The binder covers a patch of strands, loops and a short stretch of helix on a DUF4412 domain-containing protein from Flavobacterium. This surface mixes exposed hydrophobic side chains with lysines, and a helical minibinder of 93 residues lies across it. Every structure and binding outcome here comes from computation, not from experiment.

Target sequence: MKKIILFLALALSTASFAQIKKVDKAELAASSGEVIGKIEPFAQGVEMECVKNGNTYTFTYKDYQYKTIDQRASFSFEDIDNAFEDFYKTAIDAFETKPKESIMIETKDQYIFISYSKTMGIGSVSFKSTSSKASGAPMSFTKEFNKKQIEKLFGKKK

Starting binder: MSPEELFLEFVRQEGENGEVDEESERLFEQRLRDFGFRDERLIRRLRDEFFSRMREVRAEARRFGFSPEEIEDRVEDLGFNFLVDLDRLRRAQ

The predicted pose of the binder on its target:
């Protein structure tokens, strides 16, 4: 089990010669990750968040299997060959194509599943991911999200 | 109109109101009974949670000066996510 929270970046940008690194302990609190977007429907609980750190996008979400325990899971991938935009497109296009089966995406370390479902005539998308690629690896999954929430998660809407 | 649609319509209308009153609370409880909830303690707990979140949306709207459209967006998100949780709880009943 791996925690996503890391201290990696420092942010003290100067344009001077002997250019001082932006990196210092203060910005480490942000762990250098840039929040791309999040789903936070009740003003207090983040259901899912996308953070970019360097060329790596990490999605951290509340595992919807647990009602009383705030258990988190995550998946990540490097943005190689437009992978971030392709991943967004796959998720958002599901509202139009309404696939009957989950779409599986393989990363270096995990499988990610994008599922479309229709509840009471309202289309929604959810994610699942495995903890590893091993046979029988535990899966975690998000709650259902509507299109606006997916757009916000990927930083396409505020 | 299905119970789910009635609930979402209630949420939309409540978002247009500036205050909570006893009528809103009673209507919320009725919508949950229509949805299939029977445990009165659970119904009241869900009511309290819903109106707590609605108050937070209203407070945020005042603090940041949200337009009516921005308020409506937050209210729709609240309603949808609450409905998803309600559906899960109903199945566990």
């Amino acid at each position: 089990m791996k925690k996503i929270i890391l201290f990696l970046a420092l942010a003290l940008s100067t344009a001077s010669f002997a250019q001082i690194k932006k990196v210092d302990k203060a910005e480490l609190a942000a762990s250098s990750g840039e929040v791309i977007g999040k789903i936070e429907p009740f003003a207090q609980g983040v259901e899912m968040e996308c953070v970019k750190n360097g060329n790596t996008y990490t999605f951290t979400y509340k595992d919807y299997q647990y009602k009383t325990i705030d258990q988190r899971a995550s998946f990540s991938f490097e943005d190689i060959d437009n992978a971030f935009e392709d991943f967004y497109k796959t998720a958002i296009d599901a509202f139009e194509t309404k696939p009957k089966e989950s779409i599986m995406i393989e990363t270096k370390d995990q499988y990610i599943f994008i599922s479309y479902s229709k509840t009471m005539g309202i289309g929604s998308v959810s994610f699942k991911s495995t903890s590893s690629k091993a046979s029988g690896a535990p899966m975690s999954f998000t709650k259902e999200f509507n299109k606006k929430q997916i757009e916000k998660l990927f930083g396409k809407k505020k | 109109m299905s119970p789910e649609e009635l609930f979402l319509e209630f949420v939309r209308q409540e978002g247009e109101n500036g205050e909570v009153d006893e009528e809103s609370e009673r209507l919320f409880e009725q919508r949950l009974r229509d949805f299939g909830f029977r445990d009165e303690r659970l119904i009241r707990r869900l009511r309290d949670e819903f109106f707590s979140r609605m108050r937070e949306v209203r407070a945020e709207a005042r603090r940041f000066g949200f337009s009516p459209e921005e308020i409506e967006d937050r209210v729709e998100d609240l309603g949808f996510n609450f409905l998803v949780d309600l559906d899960r709880l109903r199945r566990a009943q």

At the start, the binder's fourth helix makes most of the contacts. Its acidic residues pair with target Lys143, Lys148 and Lys152, while its Phe80 rests against target Ile122 and Phe145. All replacements are in the binder, and each variant is compared with the parent, the best design up to that point.

Does Glu76→Lys weaken predicted binding?

Result: Yes, it does. Glu76, on helix 4, forms a salt bridge with target Lys148, and the variant has no reliable bound model. Reversing the charge probably turns that attraction into repulsion.

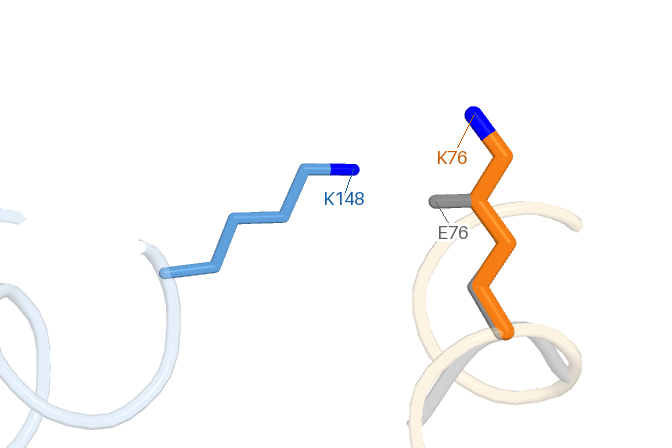
Glu76→Lys near target Lys148, overlaid on the parent's pose, with the old side chain gray, the new one orange and target residues blue. Dashes in these pictures mark polar contacts in a single prediction; the text counts only contacts that most of the models share.

Had the binder carried Leu78→Val + Asp85→Ser, would it be expected to hold the target more firmly?

Result: No, less firmly. On helix 4, Leu78 has no consistent contact, but Asp85 hydrogen-bonds to target Tyr64 and pairs with target Lys143. The variant finds no convincing placement. Losing the charge may matter, though neither replacement is tested alone.

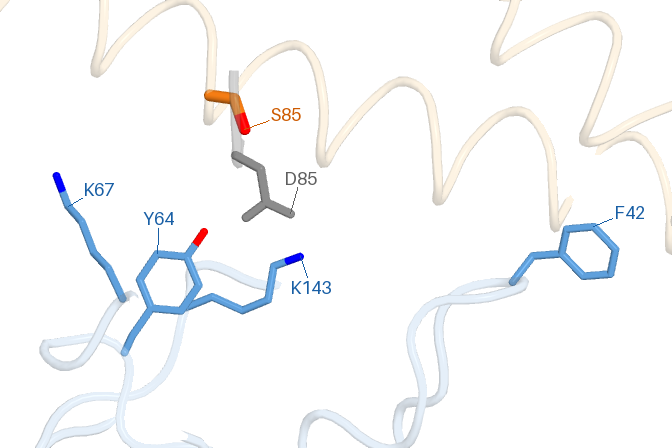
Asp85→Ser with target Phe42, Tyr64, Lys67 and Lys143.

Does Arg88→Lys raise, lower or preserve predicted binding?

Result: It lowers it. Arg88, late in helix 4, hydrogen-bonds to the backbone of target Tyr64 and Gln65 and leans on target Tyr64 and Lys67. With lysine, the docking becomes uncertain. The charge is unchanged, so this parent may rely on arginine's broader hydrogen-bonding group.

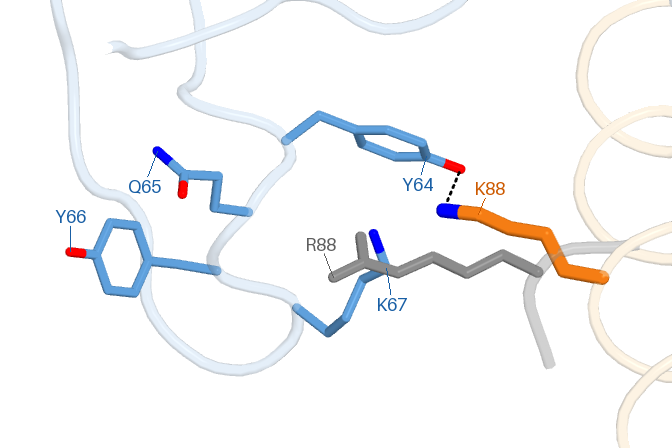
Arg88→Lys with target Tyr64, Gln65, Tyr66 and Lys67.

Is the Arg74→Glu variant expected to keep, gain or lose binding?

Result: It is likely to gain a great deal. Arg74, on helix 4, has no lasting contact, whereas glutamate lies against target Phe42 and hydrogen-bonds to its backbone. Binder Phe64 also reaches Phe42, and binder Leu78 meets target Pro41 and Gln44, although binder Asn81 leaves Pro41 and binder Asp85 loses its salt bridge. Replacing the long, positive arginine seems to let the binder settle around this loop. The variant becomes the parent.

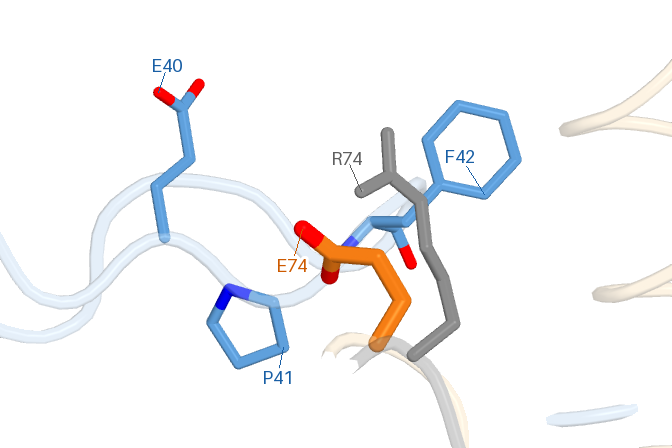
Arg74→Glu with target Glu40, Pro41 and Phe42, the old binder overlaid on the new pose.

Does Glu56→Arg + Phe66→Ser leave predicted affinity intact?

Result: No, it drops sharply. Glu56, on helix 3, has no regular partner, while Phe66, in the following loop, touches target Phe42. No dependable complex emerges. Removing an aromatic neighbour of Phe42 is the more obvious suspect, but the two effects cannot be separated.

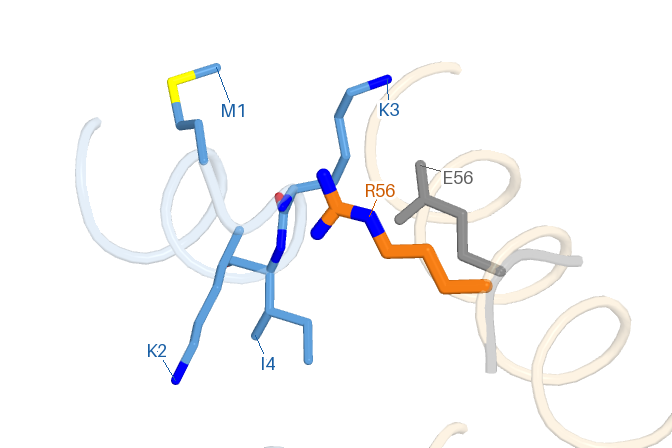
Glu56→Arg, overlaid on the parent's pose, with target Met1, Lys2, Lys3 and Ile4.

Does Asn81→Gln weaken modelled binding?

Result: Yes, severely. In this parent, Asn81 on helix 4 hydrogen-bonds to target Gln44, Glu47, Lys143 and Gln149. The glutamine variant cannot be placed with confidence. It offers the same amide one carbon farther out, which probably overshoots a closely fitted polar network.

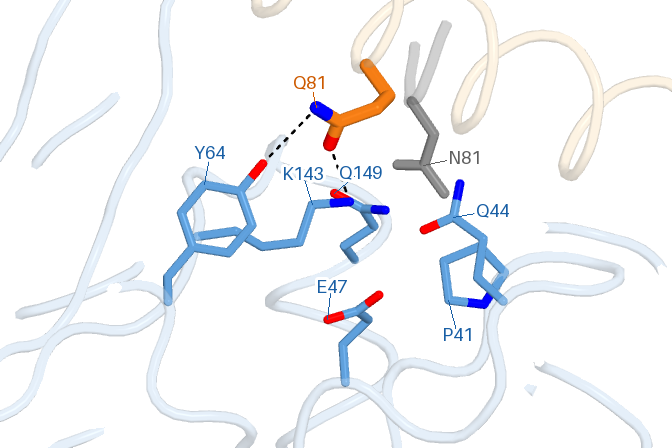
Asn81→Gln with target Gln44, Glu47, Lys143 and Gln149.

With Leu78→His, would the binder be predicted to hold on more firmly?

Result: Yes, much more firmly. Histidine keeps leucine's contacts with target Pro41 and Gln44 and adds a hydrogen bond to the backbone of target Phe42. Elsewhere, binder Phe35 reaches target Gly121, and binder Asn81 stops pressing against target Lys143. A ring that can both pack and hydrogen-bond appears to suit the loop's exposed backbone. This variant is the new parent.

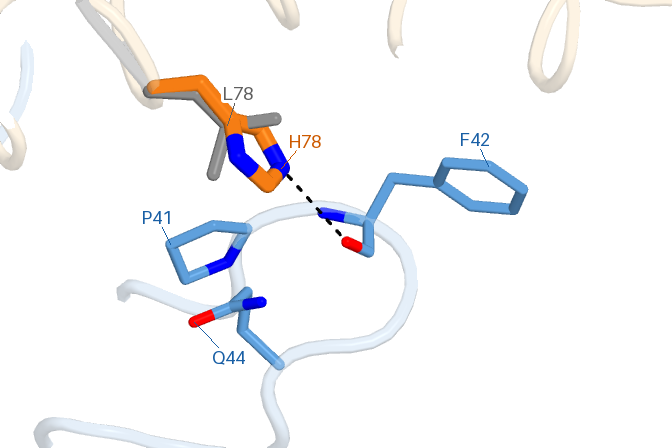
Leu78→His with target Pro41, Phe42 and Gln44.

Is Leu86→Glu computed to raise, lower or preserve binding?

Result: It lowers it. Leu86, on helix 4, sits against target Met120, which glutamate only grazes. Binder Phe37 picks up a contact with Met120, evidently without compensating. A carboxylate is probably a poor partner for this greasy side chain.

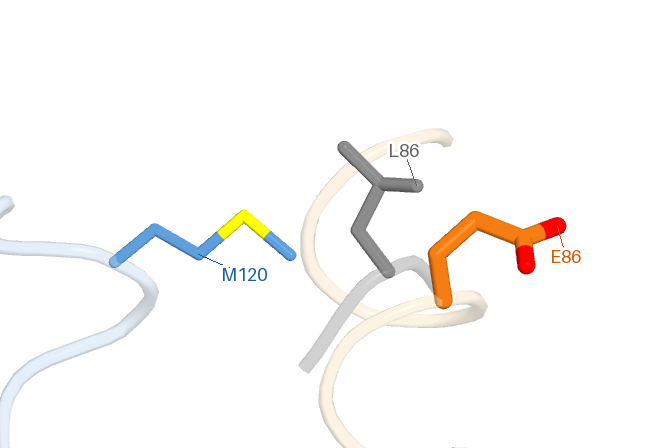
Leu86→Glu with target Met120.

Should the Pro3→Ala + His78→Ala variant be expected to keep, gain or lose binding?

Result: It is likely to lose binding. Pro3, on helix 1, touches target Gly121, which alanine scarcely reaches, and Ala78 gives up histidine's hold on the target's Phe42 loop. Binder Val84 gains contact with target Lys143, but the links from binder Asp73 to target Lys152 and binder Asn81 to target Glu47 disappear. Either truncation could contribute.

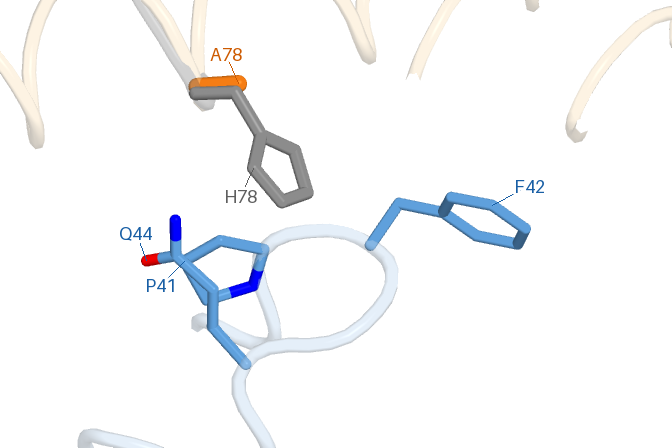
His78→Ala with target Pro41, Phe42 and Gln44.

Does Glu74→Ile leave computed affinity intact?

Result: Yes, it is essentially intact. Isoleucine still lies against target Phe42, though the backbone hydrogen bond goes and binder His78 loses touch with target Pro41. The earlier gain at position 74 may therefore owe more to packing, or to removing arginine, than to a negative charge. The parent keeps Glu74.

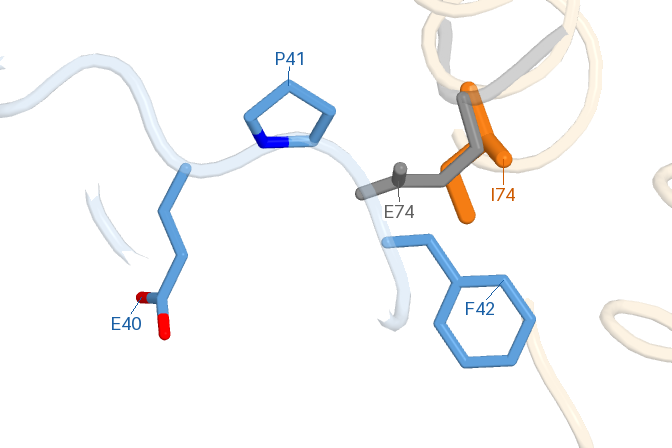
Glu74→Ile with target Glu40, Pro41 and Phe42.

Does Leu86→Asp weaken predicted binding?

Result: Yes, greatly. Aspartate loses leucine's contact with target Met120, and the binder shifts. Binder Leu83 also leaves Met120, and binder Asn81 loses its hydrogen bonds to target Glu47 and Gln149. Both acids fare badly here, suggesting that the position needs a hydrophobic side chain.

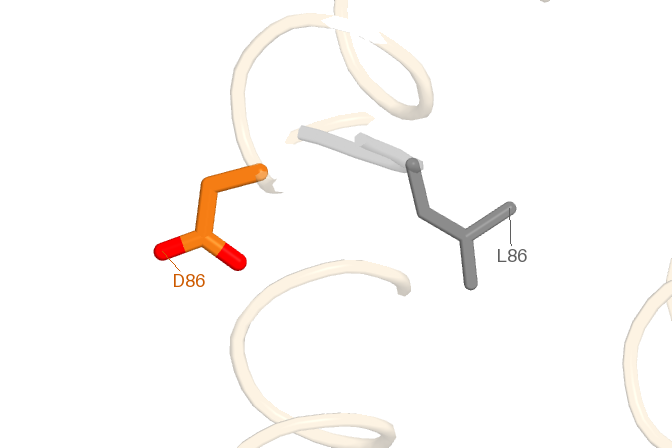
Leu86→Asp, with the old binder overlaid on the new pose and no target residue near enough to draw.

Would Phe64→Met give the binder a firmer modelled grip?

Result: No, about as firm as before. At this helix 3 position, methionine touches target Phe42 just as phenylalanine does, and binder Val57 joins in. Hydrophobic bulk seems sufficient without an aromatic ring. The parent is unchanged.

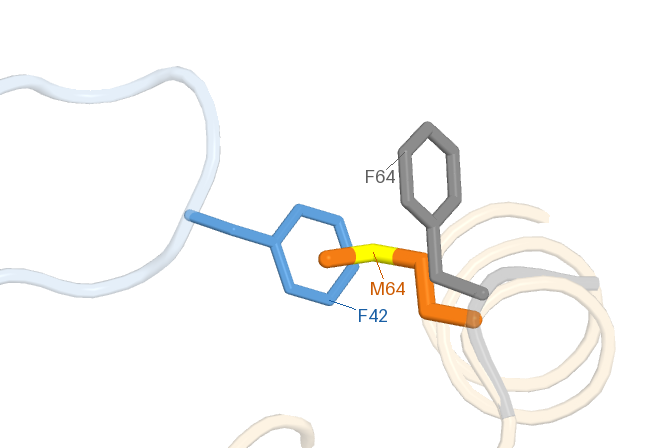
Phe64→Met with target Phe42.

Does Phe80→Ile raise, lower or preserve expected binding?

Result: It lowers it drastically. Phe80, in the middle of helix 4, nestles among target Thr119, Ile122, Phe145 and Asn146. With isoleucine, no trustworthy binding arrangement is found. Although hydrophobic, the smaller, branched side chain probably cannot fill the space that the flat ring occupies.

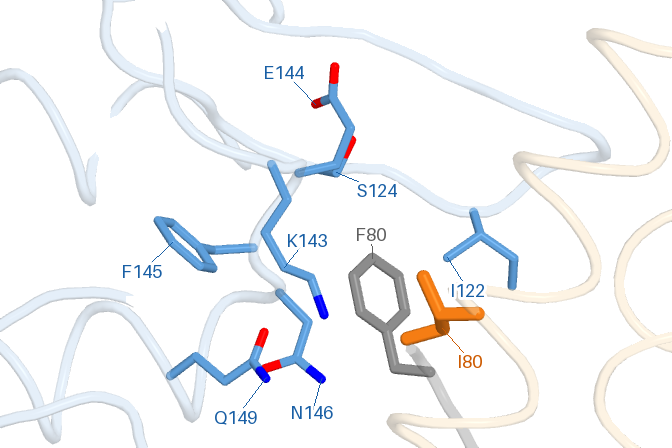
Phe80→Ile with target Ile122, Glu144, Phe145 and Asn146.

Is the Ala61→Leu variant predicted to keep, gain or lose binding?

Result: It is likely to keep it. Ala61, on helix 3, only brushes target Phe42, while leucine makes fuller contact. Binder Asp73 and Asp77 also gain interactions with target Lys148. The contacts do not explain why these additions bring no clear benefit. Ala61 stays.

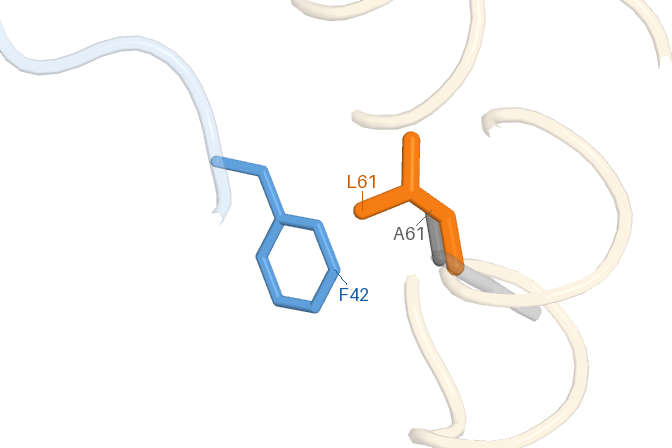
Ala61→Leu with target Phe42.

Does Arg88→Ile leave modelled affinity intact?

Result: Yes, it is about the same. Arginine here contacts target Tyr64 and hydrogen-bonds to its backbone, whereas isoleucine merely skims target Lys67. Lysine's poorer showing came in the starting design, so the improved interface may depend less on this position. The parent retains Arg88.

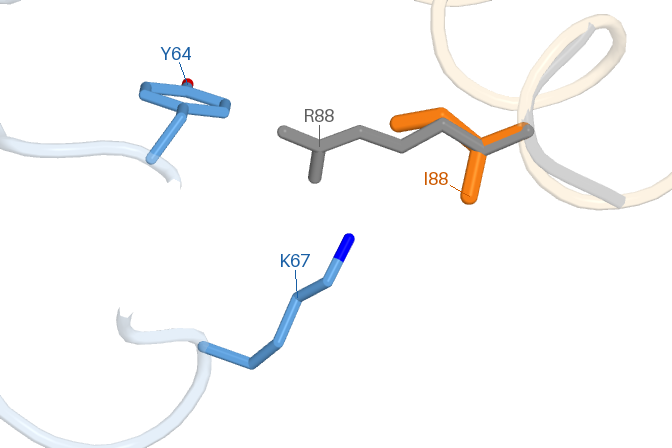
Arg88→Ile with target Tyr64 and Lys67.

Does Arg31→Phe + Asp85→Glu weaken predicted binding?

Result: No, it strengthens it. Arg31, on helix 2, hardly reaches target Met120, but phenylalanine settles against it. Asp85 has no stable contact in this parent, while the longer glutamate hydrogen-bonds to target Tyr64 and forms a salt bridge with target Lys67. Binder Ala61 also meets target Phe42, though binder Arg88 now lies close to the like-charged Lys67. Both replacements make chemical sense, so they share the credit and pass into the new parent.

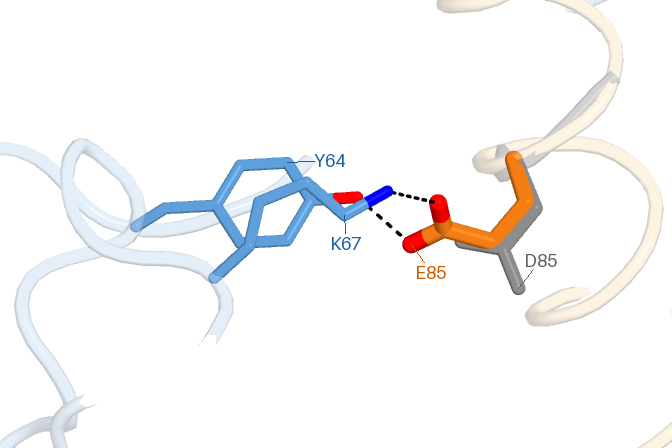
Asp85→Glu with target Tyr64 and Lys67.

Had the binder carried Glu60→Met, would a firmer hold be expected?

Result: No, much the same hold. Both side chains touch target Phe42 from helix 3, while the variant loses the contacts of binder Ala61 with Phe42 and binder Arg88 with target Lys67. Glutamate's carbon chain may already supply enough packing, and it stays in the parent.

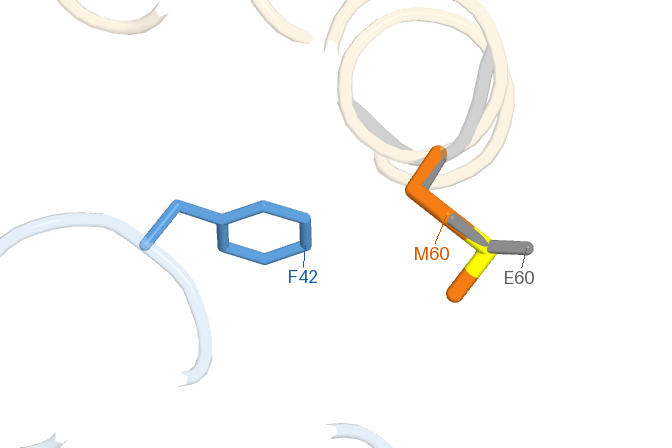
Glu60→Met with target Phe42, the old binder overlaid on the new pose.

Does Ala61→Gln raise, lower or preserve predicted binding?

Result: It lowers it substantially. Glutamine loses alanine's contact with target Phe42. Farther away, binder Pro3, Phe7 and Phe31 lose their contacts along the target's Met120 to Ile122 stretch, while binder Glu4 and Leu8 gain some. Since leucine was tolerated in an earlier parent, polarity seems a likelier problem than size. The variant is not kept.

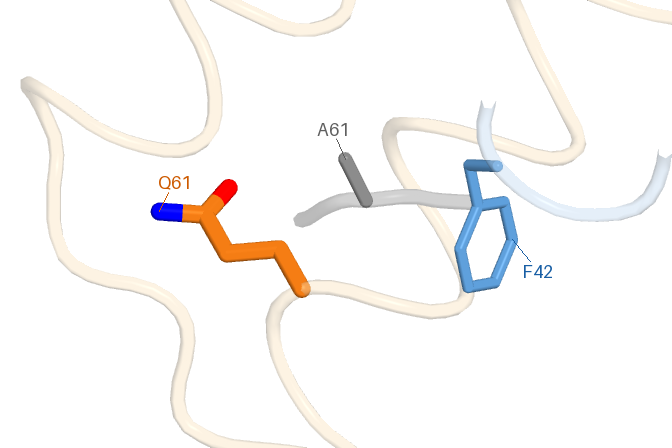
Ala61→Gln with target Phe42.

The best design overall carries Arg31→Phe + Arg74→Glu + Leu78→His + Asp85→Glu. It is predicted to bind far better than the starting binder, with a confidently modelled interface.

Final binder: MSPEELFLEFVRQEGENGEVDEESERLFEQFLRDFGFRDERLIRRLRDEFFSRMREVRAEARRFGFSPEEIEDEVEDHGFNFLVELDRLRRAQ

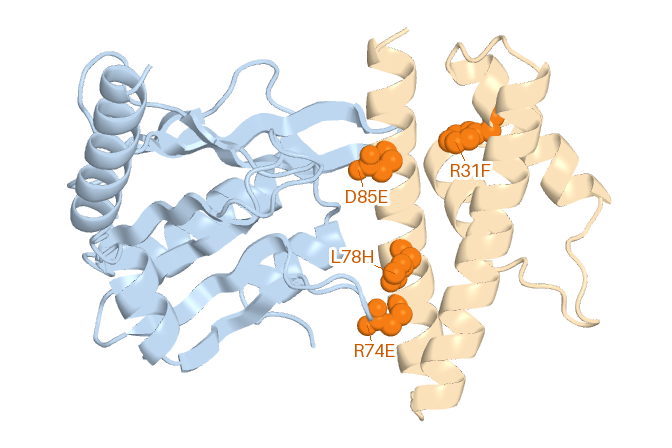
The final complex, with the target pale blue, the binder pale orange and the side chains that differ from the start as orange spheres.

For this target, the predictions favor an interface carried by helix 4. At its centre they favor phenylalanine at binder position 80, against target Ile122 and Phe145, and asparagine at 81, bonded to target Glu47, Lys143 and Gln149. Even the similar residues isoleucine and glutamine fare badly at these respective positions. Binder acids at 73, 76 and 77 face target Lys148 and Lys152, and a charge reversal at 76 is best avoided.

Around target Phe42, the predictions favor histidine at binder position 78, glutamate or isoleucine over arginine at 74, and nonpolar side chains at 61, 64 and probably 66. Extra hydrophobic character at 60 or 61 brings no clear gain, and glutamine at 61 is costly. Beside target Met120, they favor leucine at binder position 86 and disfavor acids there. Phenylalanine at 31, also against Met120, and glutamate at 85, reaching target Tyr64 and Lys67, are supported as a pair.